User: The target is a bacterial four helix bundle protein: MKTFRTFRLASKFYKLCRALPLKGTMRDQLLRAASSIALNLAEGRGKSSLKDQRRFFHIALGSLRECQAIFILEELEESPAYKVLDSLGAHLYRLIQNMQ

The starting design is a nanobody: EVQLQASGGGLVQPGGSLRLSCAASGITVSSAIMSWYRQAPGKQREVVATIYPDGSADYQDSVEGRFTISRDMAKNTVYLQMNSLKPEDTAVYFCNAIRVTAYLTDYWGQGTQVTVSS

Here is the predicted structure of the unmutated complex.
Amino acid sequence: MKTFRTFRLASKFYKLCRALPLKGTMRDQLLRAASSIALNLAEGRGKSSLKDQRRFFHIALGSLRECQAIFILEELEESPAYKVLDSLGAHLYRLIQNMQ
Amino acid sequence: EVQLQASGGGLVQPGGSLRLSCAASGITVSSAIMSWYRQAPGKQREVVATIYPDGSADYQDSVEGRFTISRDMAKNTVYLQMNSLKPEDTAVYFCNAIRVTAYLTDYWGQGTQVTVSS
């Protein structure tokens, strides 16, 4: 199931983020944004209308872009977490595109 | 300057096989969503197969088990192996790439004709 696959990637990404050598406010912001991807995927999947699902998936996409920005600011683009973030972004984009 | 060059189409009998190739430049196939689309006369363009950066793949129900999308990183090329071809697979096939980075942009190759007929 494509939504569950994307959720598993979001979960994997979150776990990798927890292991990063970030501290303080930037760590808190990353973990909030990373968890938001997974939680909004789960919330959207529970909605009965495609319009409601699409809204939550777009929130997840916004949180994903926030994670990308934090990785760029912290120069973590070579990390395994960033590779998973790229894959997660690809799958999330396709989920949203298929709802148009 | 992304360019996608699709080739490998042709005329084949039902039950036959073809392999389509999409050579990419200006984009790395392992960092993009790579897809094959097809368009039959009078029909809308439809996605046939997709390969994601992580190597996972999706297929249209009507081709699953018969078609395989793959890529060769050294040649920066994506393939569509089409087996057990049916007349309903007759279409122009297009290669598509979506760059996943900060700005998601579709890039399209020119089509290659596949015709399945006795």

How does it sit on the target?

Expert: It has no reliable placement. Structures here are computed, and every effect on binding is a judgment from a modelled interface, not a measurement. Numbering is sequential along each chain, not by an antibody scheme.

User: What does P53Y do in the binder's CDR2?

Expert: It is predicted to impair binding. Neither the proline nor the larger tyrosine gives a settled pose, so contacts cannot say why.

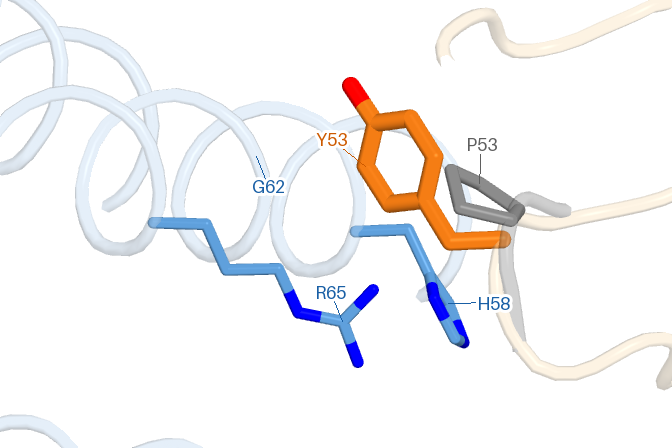
P53Y near target His58, Gly62 and Arg65, with the old binder laid onto the new pose, the old side chain gray, the new one orange and target residues blue. Each close-up shows one of several predicted models, with close polar atoms joined by dashes; the description keeps to bonds found in a majority of the models.

User: And Y52W, next door?

Expert: This underperforms the start in silico. With either aromatic ring the placement is uncertain, leaving the result unexplained.

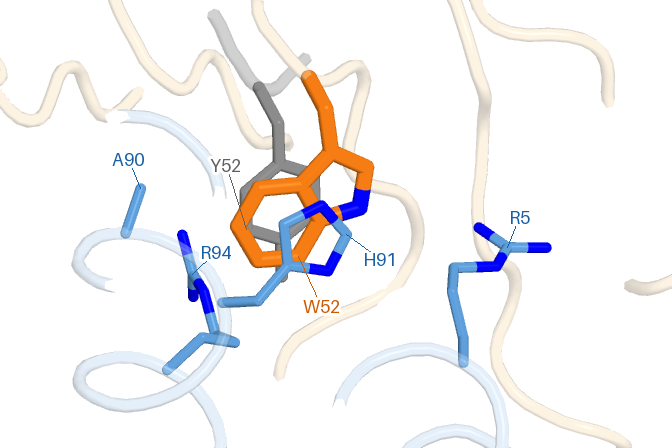
Y52W with target Arg5, Ala90, His91 and Arg94.

User: What about D58I+D106P?

Expert: The pair is expected to hurt. It removes negative charge from CDR2 and CDR3, but without a dependable pose neither change can be singled out.

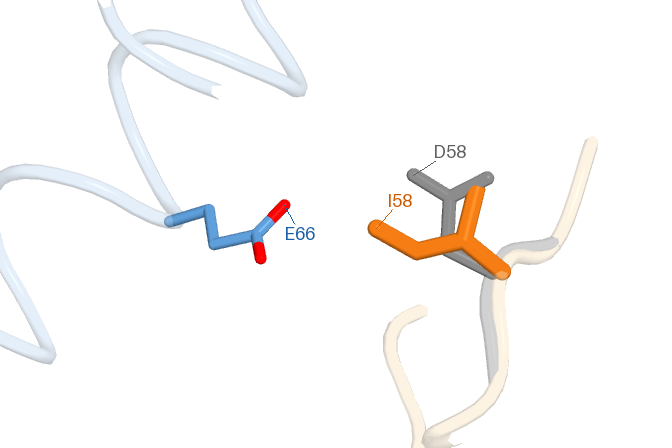
D58I near target Glu66, with the old binder laid onto the new pose.

User: How does D58T fare alone?

Expert: It is predicted to weaken binding. The neutral threonine leaves the pose unresolved, with no contacts to interpret, and the start remains the best design so far.

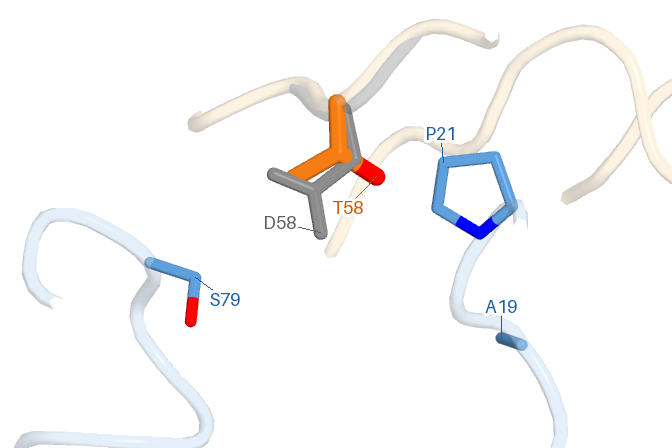
D58T near target Ala19, Pro21 and Ser79, with the old binder laid onto the new pose.

User: What happens with S31R in CDR1?

Expert: It is predicted to improve binding greatly. The binder now has a defined pose, with Arg31 forming a salt bridge to Asp86 on the target's last helix. Arginine offers reach and positive charge that serine lacks, which plausibly anchors the loop. This becomes the best design so far.

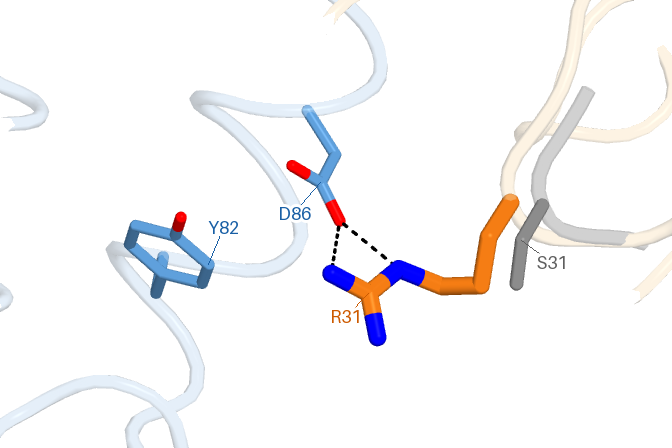
S31R with target Tyr82 and Asp86.

User: Building on that, what about V100H in CDR3?

Expert: It is expected to hurt. Val100 rests against target Ala90. Histidine keeps that contact, adds Gly89 and Tyr93, and hydrogen bonds to the side chain and backbone of Asp86. However, the binder's Arg31 loses its salt bridge to that aspartate, suggesting that histidine displaces a more valuable partner.

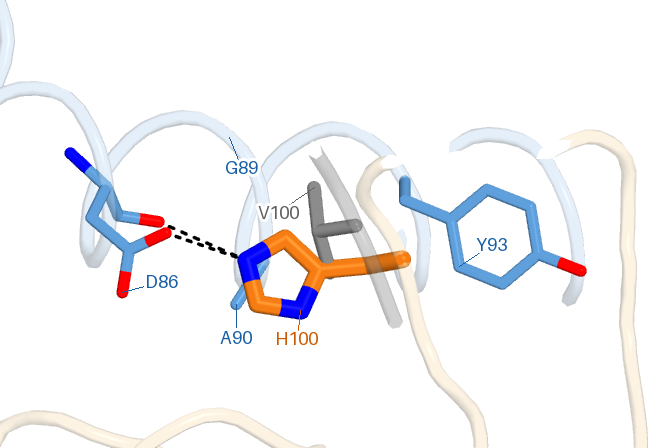
V100H with target Asp86, Gly89, Ala90 and Tyr93.

User: And L104G, further along CDR3?

Expert: This is predicted to be very damaging. Leu104 lies against target Tyr93, whereas the glycine variant has no reliable pose. Removing the side chain probably costs hydrophobic contact and may loosen the loop.

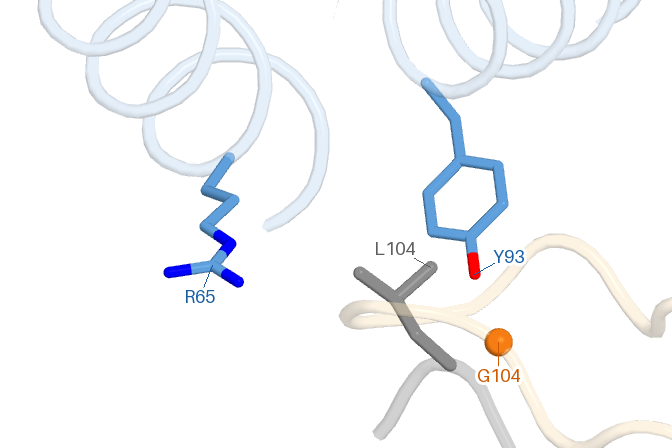
L104G with target Arg65 and Tyr93.

User: What does D54G+T101G do?

Expert: It underperforms badly in silico. In CDR2, Asp54 hydrogen bonds to target His91 and meets Ser87 through packing and a backbone hydrogen bond, while Thr101 in CDR3 has no consistent partner. With both glycines the pose becomes uncertain. Lost contacts or extra flexibility could be responsible, and the changes cannot be separated.

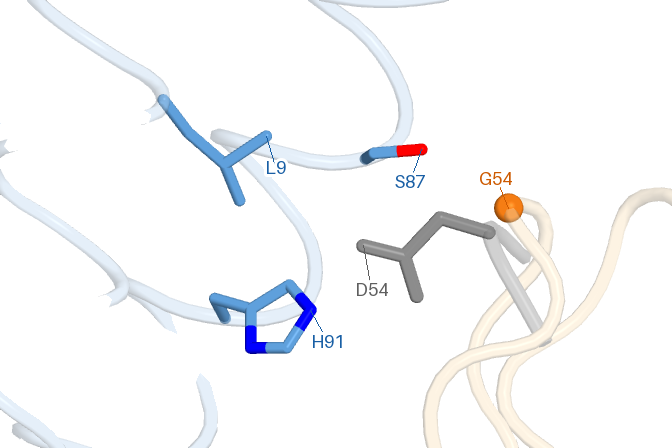
D54G with target Leu9, Ser87 and His91.

User: How about T50S+L104V?

Expert: Together they are predicted to strengthen binding. Ser50 in CDR2 keeps threonine's hydrogen bond to target Arg94, and Val104 keeps leucine's contact with Tyr93. The binder's Pro53 also gains contact with target Ser87, and its Val100 with Tyr93. Smaller side chains may allow a closer fit, though neither change earns the credit alone. Both join Arg31 in the best design so far.

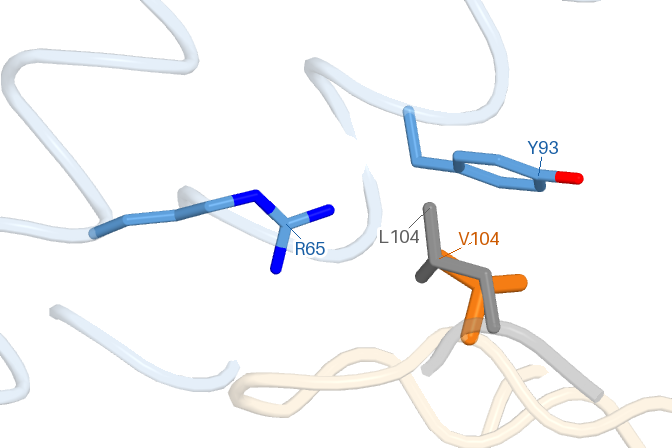
L104V with target Arg65 and Tyr93.

User: What comes of D58Y+T101L?

Expert: The pair is expected to hurt considerably. Asp58 forms salt bridges with Lys2 and Arg5 on the target's first helix, but tyrosine finds no lasting partner. Thr101, which in this design has a backbone hydrogen bond to target Arg65, becomes a leucine that only grazes Arg65 and Gln68. Either loss could matter.

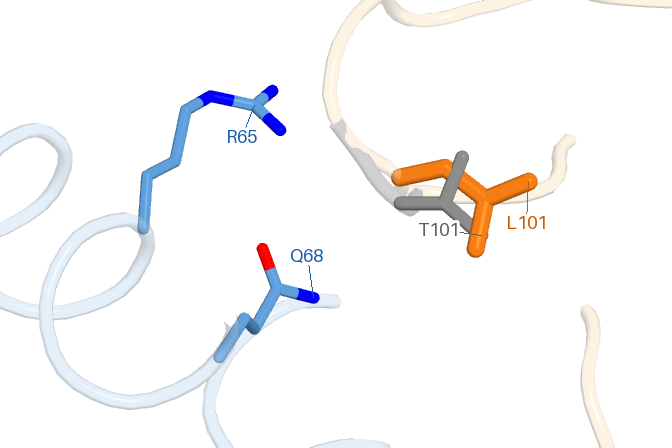
T101L with target Arg65 and Gln68.

User: And A102P+V104R, both in CDR3?

Expert: They are predicted to impair binding severely. Ala102's backbone hydrogen bond to target Arg65 and Val104's contact with Tyr93 disappear as the binder takes a different pose, with Pro102 brushing target Glu66 and Arg104 against Ile59. Proline restricts the backbone and arginine puts charge at a hydrophobic contact, so either might unsettle the loop.

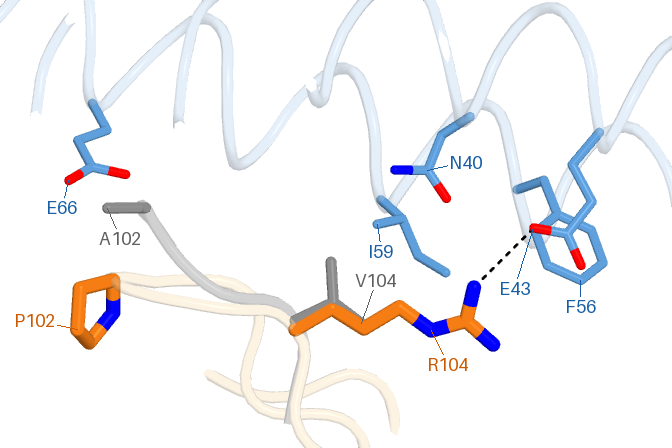
V104R and A102P near target Asn40, Glu43, Phe56, Ile59 and Glu66, with the old binder laid onto the new pose.

User: What about I33L in CDR1?

Expert: It is predicted to be advantageous. Isoleucine touches target Ala90 and Arg94, and leucine keeps only Arg94. Meanwhile the binder's Arg31 gains a salt bridge to target Glu78, and its Pro53 reaches Asp86. Shifting the side chain's branch point seems to let neighbouring residues settle better. Leu33 is carried into the best design so far.

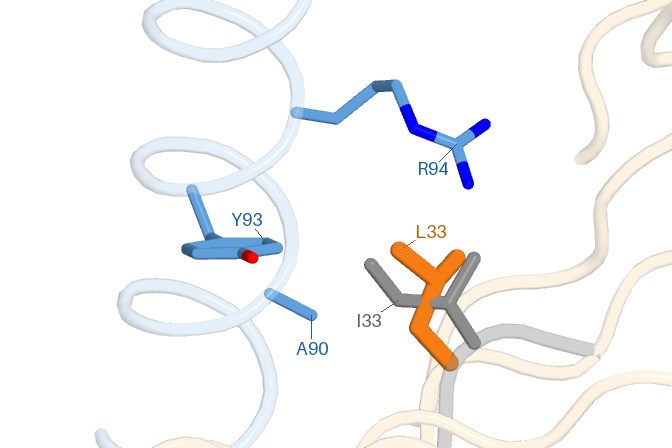
I33L with target Ala90, Tyr93 and Arg94.

User: How does R31Y+A102Y compare?

Expert: It underperforms in silico. Arg31 bridges to target Glu78 and Asp86 and hydrogen bonds to the backbone of Glu77, while tyrosine holds none of these. The binder's Pro53 also loses Asp86. Tyr102, like the alanine in this design, only skims target Arg65 and Gln68. The lost charge is the likelier cause, though it is not isolated.

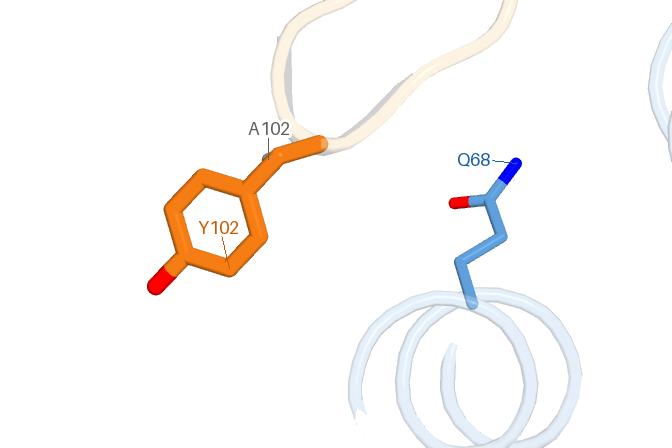
A102Y with target Gln68.

User: What does L33I+P53R do?

Expert: It is predicted to weaken binding sharply. Leu33 lies against target Arg94, and Pro53 against Asp86, Ser87 and Ala90, but the variant has no trustworthy pose. Ile33 merely restores an earlier design that did have one, which points to Arg53. A long, flexible side chain probably fits poorly so close to the helix.

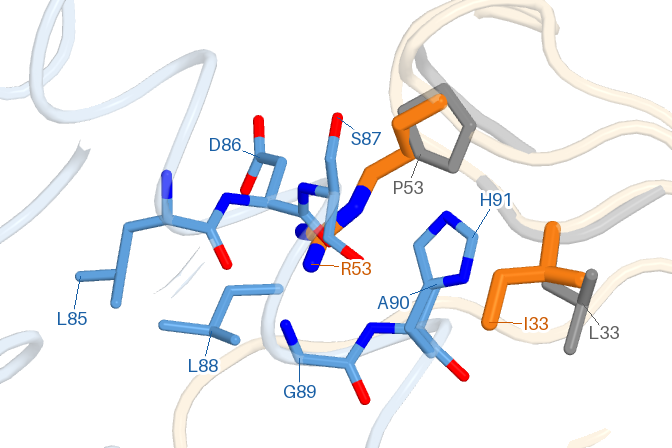
P53R and L33I near target Leu85 through His91, with the variant laid onto the earlier design's pose.

User: And Y52Q?

Expert: This is expected to hurt a great deal. Tyr52 spreads across target Ala90, His91 and Arg94, whereas glutamine hydrogen bonds to Ser87. The binder's Pro53 loses target Ala90, and its Asp54 trades Ser87 for a salt bridge to Lys12. Although binder Leu33 picks up Ala90 and His91, the new contacts apparently cannot replace the ring's broad packing.

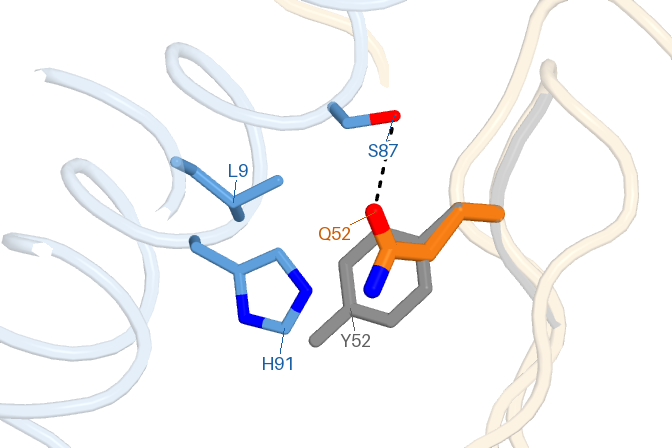
Y52Q near target Leu9, Ser87 and His91, with the old binder laid onto the new pose.

User: What about P53T?

Expert: It is predicted to be highly damaging. Proline nestles against target Asp86, Ser87 and Ala90, but threonine makes only glancing contact with Asp86 and Ser87. The binder's Arg31 loses target Glu78, and its Asp54 swaps a backbone hydrogen bond to Ser87 for a side-chain one. Added contact between binder Asp58 and target Lys2 does not compensate. Proline's compact, rigid ring likely holds CDR2 in shape.

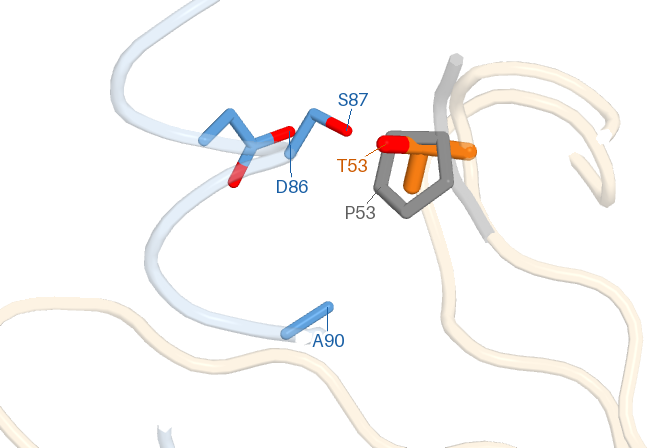
P53T with target Asp86, Ser87 and Ala90.

User: Which design comes out best overall?

Expert: The one carrying S31R+I33L+T50S+L104V, which far outperforms the start in silico and has a confidently modelled interface.

Its sequence is: EVQLQASGGGLVQPGGSLRLSCAASGITVSRALMSWYRQAPGKQREVVASIYPDGSADYQDSVEGRFTISRDMAKNTVYLQMNSLKPEDTAVYFCNAIRVTAYVTDYWGQGTQVTVSS

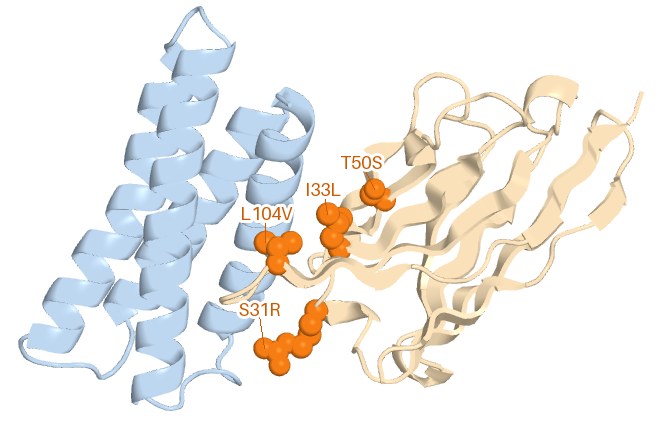
The whole final complex, with the target pale blue, the binder pale orange and side chains that differ from the start as orange spheres.

User: So what does this target want from a binder?

Expert: The predictions favor covering its last helix from Asp86 to Arg94, with complementary charges on either side. Binder Arg31 supplies a long positive side chain for target Glu78 and Asp86, with binder Arg99 also pairing with Asp86. Binder Asp58 supplies negative charge for target Lys2 and Arg5.

In between, they favor Tyr52's aromatic ring and Pro53's compact one against the helix, with Leu33 beside target Arg94. Small polar groups provide hydrogen bonds, from binder Ser35 and Ser50 to Arg94 and from binder Asp54 and Ser56 to His91. Aliphatic Ile98, Val100 and Val104 on the binder cover target Tyr93. Some of these roles rest only on modelled contacts or paired changes.

The predictions argue against replacing binder Tyr52 or Pro53, giving up the charges at 31 and 58, stripping the side chain at 104, or crowding Arg31 away from target Asp86. Extra contacts at one position are not expected to help if they cost the neighbours theirs.